# Varying a minibinder against SsrA-binding protein

The target was bacterial SsrA-binding protein.

Target sequence: MGIKIISDNRSARHHFEILETLETGVVLKGSEVKSIRQGKVNLKDAYCRVDRGELFLFQCHISPYEEAGPMAPDPTRVRKLLAHKMEIDKLAAKAQQGGLAIVPTKMYFKNGKVKVEVALGKGKKLHDKRESLKQKDAQREAQQALKSHS

Starting binder: MSKDLKKLIKLEKEYQKAKKEKEQKKLAKELIKLLKKLEKKSKDENLKDYYNAIRYIFEFYLEQDKSVKDAKRPVRQYLPQFLAYLKEKERKQQ

Predicted structure:
Amino acid sequence: MGIKIISDNRSARHHFEILETLETGVVLKGSEVKSIRQGKVNLKDAYCRVDRGELFLFQCHISPYEEAGPMAPDPTRVRKLLAHKMEIDKLAAKAQQGGLAIVPTKMYFKNGKVKVEVALGKGKKLHDKRESLKQKDAQREAQQALKSHS
Amino acid sequence: MSKDLKKLIKLEKEYQKAKKEKEQKKLAKELIKLLKKLEKKSKDENLKDYYNAIRYIFEFYLEQDKSVKDAKRPVRQYLPQFLAYLKEKERKQQ
């Protein structure tokens, strides 16, 4: 059945050696799906973190849908990714143990639903201070997202 | 609270307690049908987003044909936020 690529994260493929991938679902608001259908998605700065057994997508920019009005969601709000618990736990263990990044590599429609491919990536240059700061910030934001979604 | 909303809450509790995969799948399918109905009836875009999010979670795990029990965690995470929104909406209508 048809797969329609919405966004391909070329920056991730440039900076990381892709070791393995996982197809995930993504929990979206209705207005965000409309923006995604228009191709208004940017994954360049996006990354993923696992917090408390849940997988989260950070810094994925989905432009506001013009007709959503004042209740339009934050373009870079933290979003929950869906995968089986064992898959999420496996990603978390490998990322922590090996110092690997979890990055979105592409977003696409599959059977009418939005999917995000995430990857375990090994940096082509040394793991830097910026990555460590992102991990601390992501942990704080994931905790807030859990409270907001709870 | 409407009859359909009470049924949704009851079915979700039954789903969370269900231990057999066959029962979990049956309840998930019932929940999906009810959530679709609630989406269509609602004129509140925030309620539609909550109904849609919960429905999408169940649909995702049913499509994977492994274990629908993995929907329990993300669904349980959304329920308190949804109930808080309903309480706030009822307060403003008074």

All structures and effects on binding described here are a model's predictions, plausible perhaps, but never measured.

## 1. R55W, K66A, D70Y

Binder R55, in helix 3, made no lasting target contact. Loop residue K66 lay against target H84 and formed a salt bridge with E87, while D70, in binder helix 4, hydrogen-bonded to target H84 and the K85 backbone.

The candidate was predicted to be strongly deleterious and was dropped. It could not be placed reliably on the target, possibly because it removed neighboring polar contacts together.

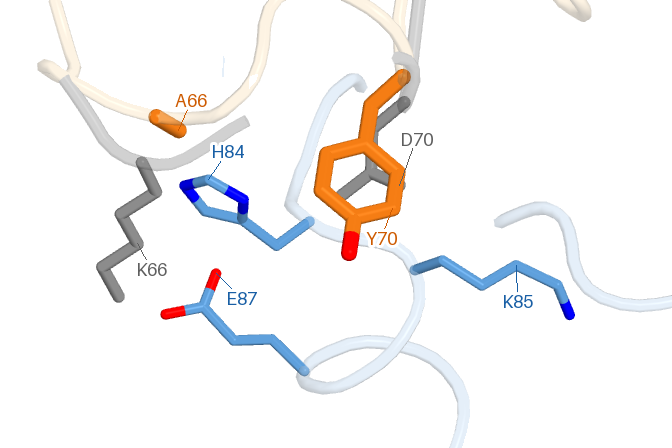
D70Y and K66A, with old side chains gray, new ones orange, and target H84, K85 and E87 blue. Throughout, dashed lines are the polar contacts of just the one model drawn; the text goes by what most predictions agree on, which may be fewer bonds.

## 2. N52Y, R55A, S67G

Neither N52 nor R55 in binder helix 3 engaged the target consistently, and loop residue S67 only grazed target H84.

Predicted binding was stronger, and this candidate became the incumbent. Y52 packed against target V33, while A55 and G67 added no contacts. Binder F60 also reached target K115, although K66 and D70 each lost some contact. An aromatic ring covering a hydrophobic valine plausibly explains the gain, but N52Y was not tested alone.

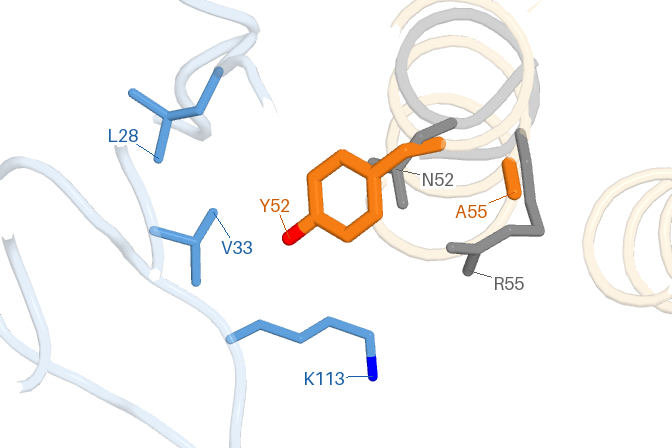
N52Y and R55A with target L28, V33 and K113.

## 3. E63Y

E63, in binder helix 3, formed salt bridges with target K113 and K115.

This mutation alone was expected to reduce affinity greatly, and no dependable bound arrangement emerged. Tyrosine is bulky and uncharged, so the likely cost was losing a carboxylate that complemented both lysines.

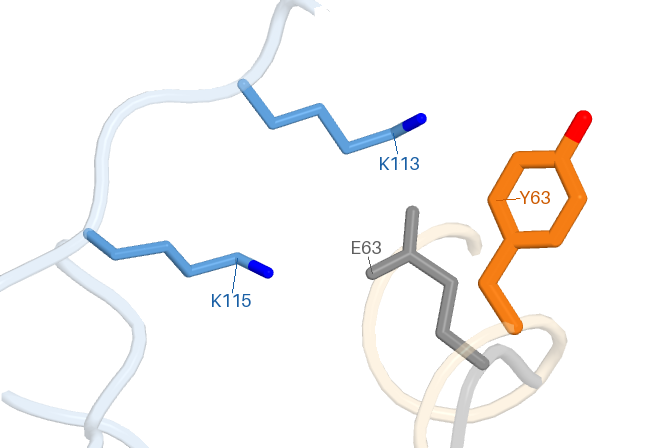
E63Y overlaid on the incumbent's pose, with target K113 and K115.

## 4. E45Q, Y56F, I57L

Along binder helix 3, E45 touched target M71, and I57 touched target V27 and L82. Y56 rested on target G25, V26, L82 and K113 and hydrogen-bonded to the V26 and V114 backbones.

Predicted binding was much weaker, with the binder's position uncertain. Phenylalanine lacks the hydroxyl that lets tyrosine bond to a backbone. That loss is a reasonable suspect, though the altered branching at 57 or charge at 45 may have contributed.

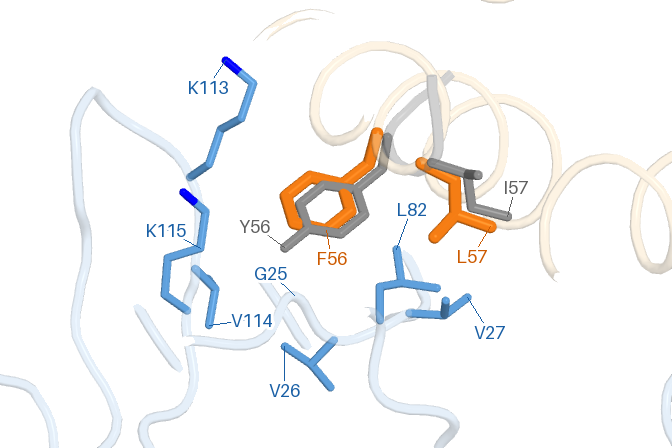
Y56F and I57L overlaid on the incumbent's pose, with target V26, V27, L82 and V114.

## 5. D70Y

In the incumbent, binder D70 lay against target H84 and hydrogen-bonded to it.

The mutation was predicted to be strongly deleterious. Y70 still touched H84 but made no hydrogen bond. Binder Q64 gained a bond to that histidine, while binder Y61 lost contact with it. The large ring may have disturbed a polar cluster better suited to a small acid.

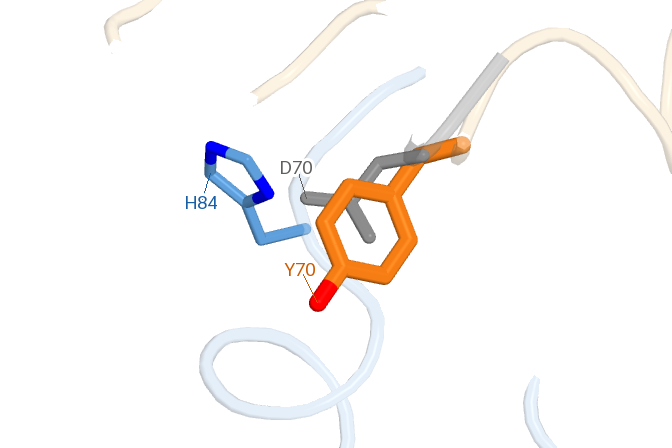
D70Y beside target H84.

## 6. I32V

I32 sat in binder helix 2, without sustained target contact.

The mutation was predicted to be neutral and was not kept. V32 also stayed out of the interface, so removing a methyl group presumably mattered little.

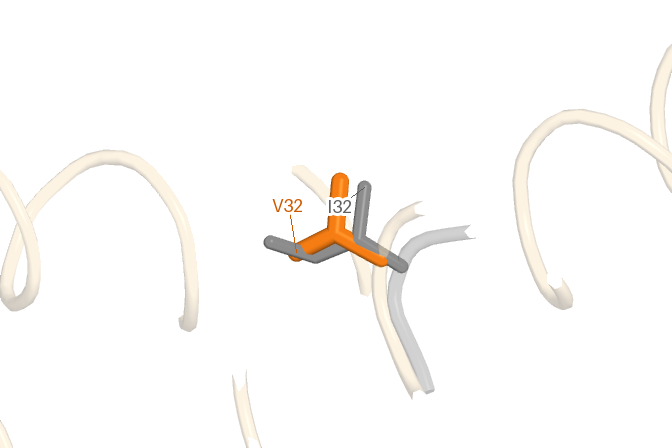
I32V, with no target residue near enough to show.

## 7. F60T, Q64V, R73E

Binder F60 covered target T24, G25, L82, A83 and K115, and binder Q64 touched target H84. From helix 4, R73 formed a salt bridge with target E54 and lay against K85.

The candidate was expected to reduce affinity sharply, and it yielded no trustworthy complex. Threonine probably could not fill the ring's space, and glutamate at 73 could repel target E54, but these effects were not separated.

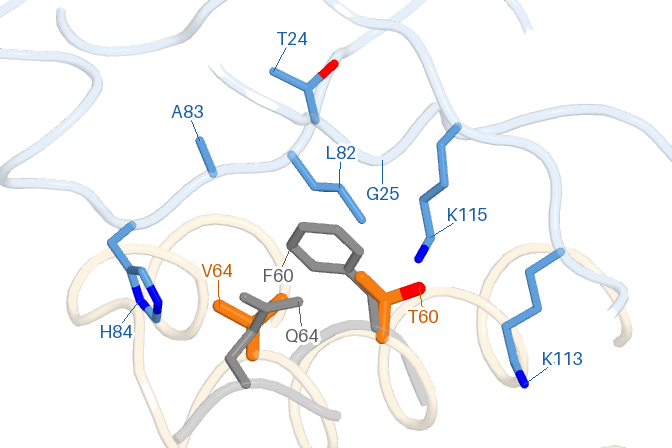
F60T and Q64V overlaid on the incumbent's pose, with target T24, G25, L82 and H84.

## 8. Q64E, Q77E

Binder Q64 touched target H84, while Q77, in helix 4, hydrogen-bonded to target E54 and K80.

Predicted binding was weaker. E64 formed salt bridges with target K110 and K115 but sat near target E23. Likewise, E77 paired with target K80 but approached E54. Repulsion may have outweighed the new bridges: on a surface of mixed charge, a neutral amide can bond to acids and bases alike.

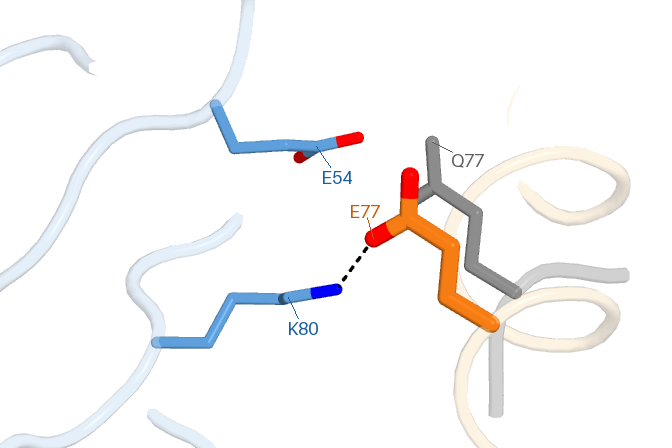
Q77E with target E54 and K80.

## 9. E59D, F60W, D70H

Binder E59 leaned on target K113, F60 covered the patch around target G25 and L82, and D70 bonded to target H84.

Together the mutations were predicted to be highly deleterious, leaving the binding mode unresolved. Tryptophan may have been too large for the patch, although shortening one acid and removing another could also have hurt.

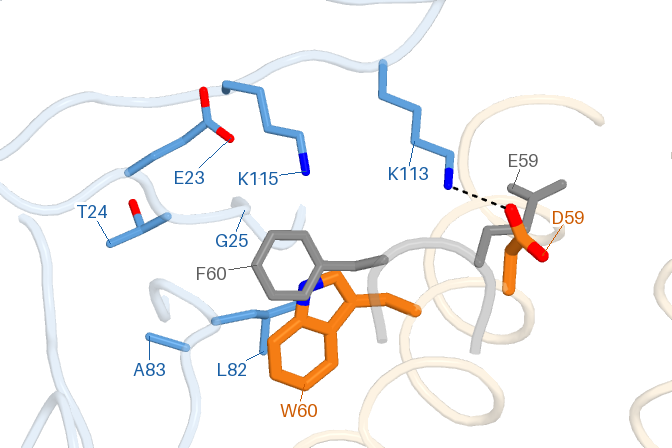
F60W and E59D with target T24, G25, L82, K113 and K115.

## 10. L79M

L79, in binder helix 4, had no persistent contact with the target.

The mutation was expected to enhance affinity and was carried into the new incumbent. M79 did not engage the target either, and binder Q81 lost a hydrogen bond to the target H149 backbone. The contacts do not explain this gain.

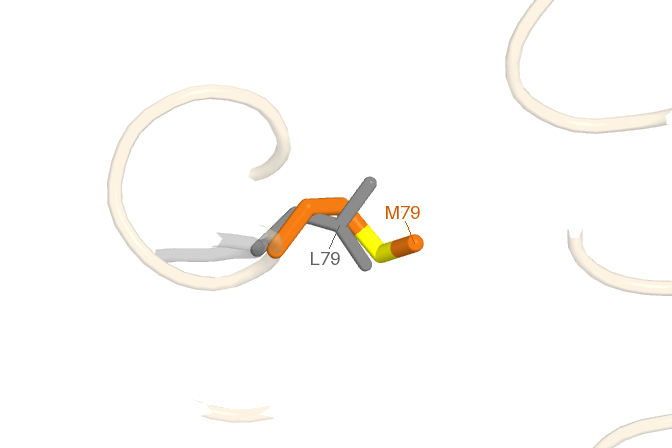
L79M, with no target residue within drawing range.

## 11. F60K

Binder F60 now lay on target T24, G25, L82 and K115.

Predicted binding was far weaker, and the binder found no convincing placement. This single mutation suggests that the flat hydrophobic ring mattered, though lysine would also bring positive charge near target K115.

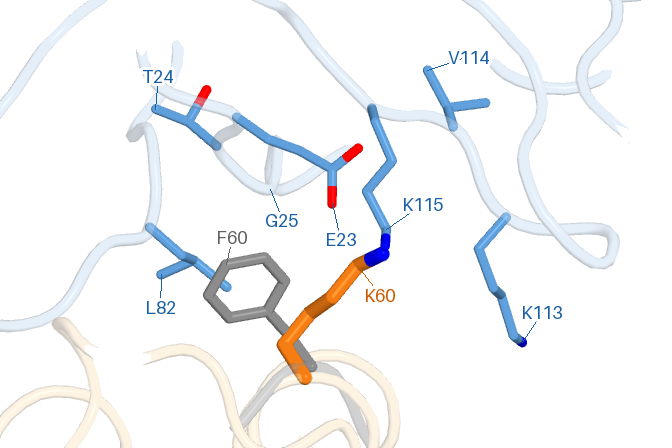
F60K overlaid on the incumbent's pose, with target T24, G25, L82 and K115.

## 12. Y56E, Y61E, E63P

Binder Y56 bonded to the target backbone at V26 and V114. Y61 packed against target L82 and A83, bonding to the latter's backbone, and E63 paired with target K115.

The candidate was predicted to be severely deleterious and had no reliable pose. Stripping both rings probably removed important packing, while proline eliminated a salt bridge and may have distorted helix 3.

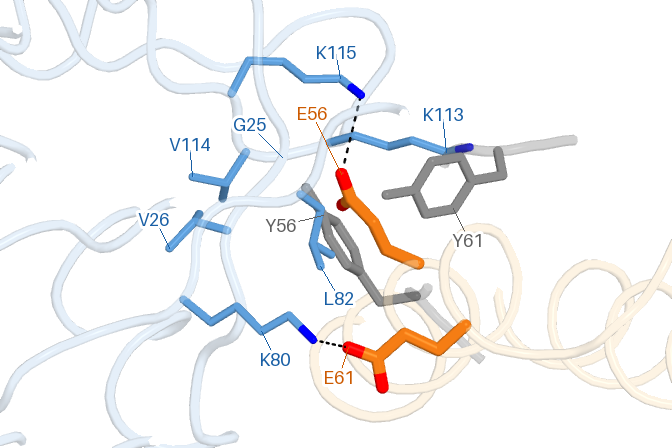
Y56E and Y61E with target V26, L82, K113 and V114.

## 13. Y61D, R73Y

Binder Y61 covered target L82 and A83, and R73 formed its salt bridge with target E54.

A large reduction in affinity was expected, and the complex could not be modelled with confidence. Aspartate is a poor partner for leucine, and tyrosine cannot replace arginine's charge, so either mutation could have been responsible.

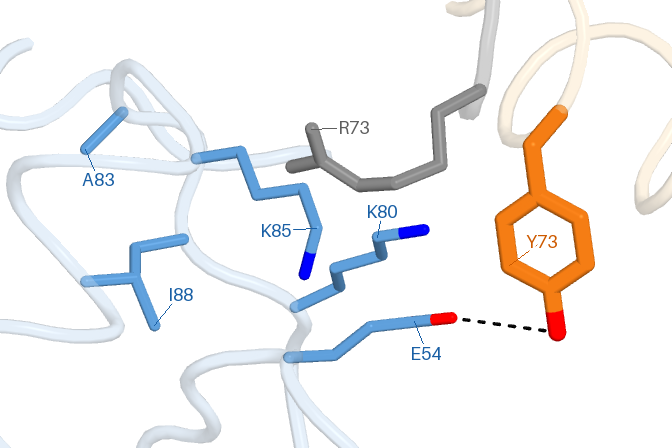
R73Y with target E54, K80, A83, K85 and I88.

## 14. E59V, F60Y

Binder E59 formed a salt bridge with target K113, while F60 rested on target T24, G25, L82 and K115.

Predicted binding was much weaker. V59 still touched K113 but lacked the charge to pair with it. Y60 kept most of the packing and bonded to the target L82 backbone, yet binder Y56 lost its bond to target V26. The new hydrogen bond apparently did not repay these losses.

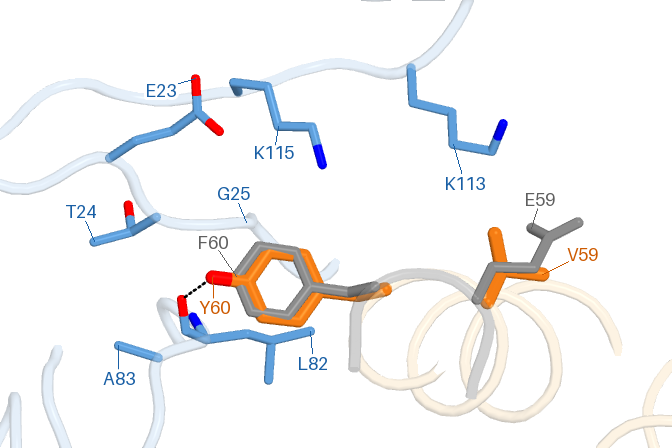
F60Y and E59V with target T24, G25, L82, A83 and K113.

## 15. A53I, V68L

A53, in binder helix 3, scarcely reached target V27, and loop residue V68 had no regular target partner.

The pair was predicted to be beneficial, making this candidate the incumbent. I53 packed against V27, while L68 stayed out of contact. Binder Q64 gained a hydrogen bond to target E23 and K66 engaged target H84 and E87, although D70 lost its bond to H84. Better hydrophobic filling at 53 is a likely reason, but V68L may have helped by shifting the loop.

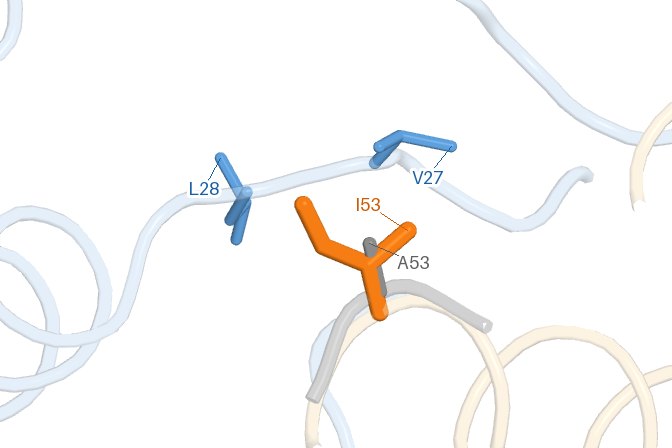
A53I with target V27 and L28.

## 16. Y52K, I53M, D70E

Binder Y52 and I53 covered target V33 and V27, respectively. D70 touched target H84 and K85 and bonded to the K85 backbone.

The candidate was expected to reduce affinity. K52 lost hold of V33, whereas M53 still reached V27 and E70 kept the backbone bond. Binder Q64 and K66 also lost their packing on target H84. Uncovering V33 is a plausible cause, as is the rearrangement around H84.

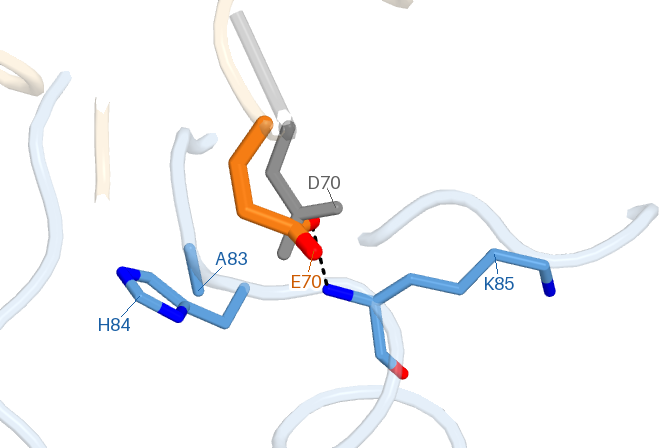
D70E with target A83, H84 and K85.

## 17. I57G, Y61F, E63K

Binder I57 touched target L82. Y61 lay along target L82 to H84, bonding to the A83 backbone, and E63 bridged target K113 and K115.

Predicted binding was far weaker, with no well-defined complex. Lysine at 63 would probably repel the target lysines, while the other mutations removed a packing side chain and a hydroxyl.

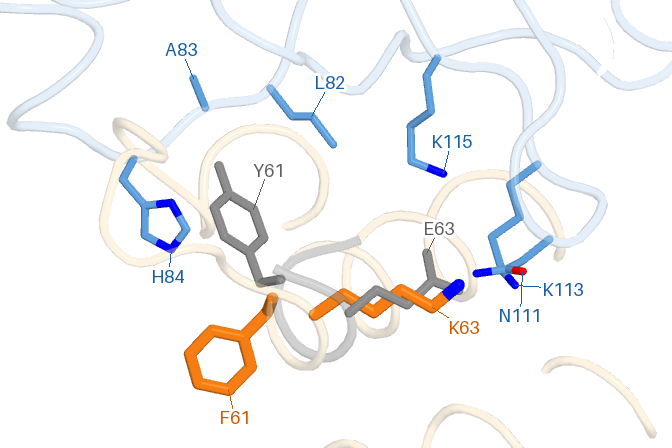
Y61F and E63K overlaid on the incumbent's pose, with target L82, A83, H84, K113 and K115.

## The resulting design and what the predictions favor

Candidate 15 was the best overall, with predicted binding far stronger than the starting binder's. It carried N52Y, A53I, R55A, S67G, V68L and L79M.

Final binder: MSKDLKKLIKLEKEYQKAKKEKEQKKLAKELIKLLKKLEKKSKDENLKDYYYIIAYIFEFYLEQDKGLKDAKRPVRQYMPQFLAYLKEKERKQQ

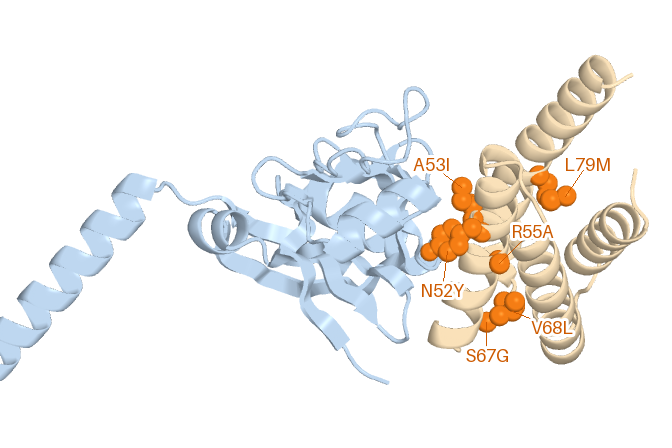
The final complex, with the target pale blue, the binder pale orange and side chains differing from the start as orange spheres.

The predictions favor an aromatic and hydrophobic face on binder helix 3. At its center, Y56, I57, F60 and Y61 surround target L82, with both tyrosines bonding to the target backbone. An aromatic at 52 and a larger aliphatic at 53 appear to extend this face over target V33 and V27, though neither was tested alone.

Around that center, they favor matched polar groups: an acid at binder 63 for target K113 and K115, and aspartate at 70 beside target H84. Combined mutations give more tentative support to binder E59 near target K113, R73 opposite target E54, and neutral glutamines at 64 and 77.

The predictions argue against removing the central rings, adding or deleting their hydroxyls, putting tyrosine at 63 or 70, and placing new acids beside target E23 or E54.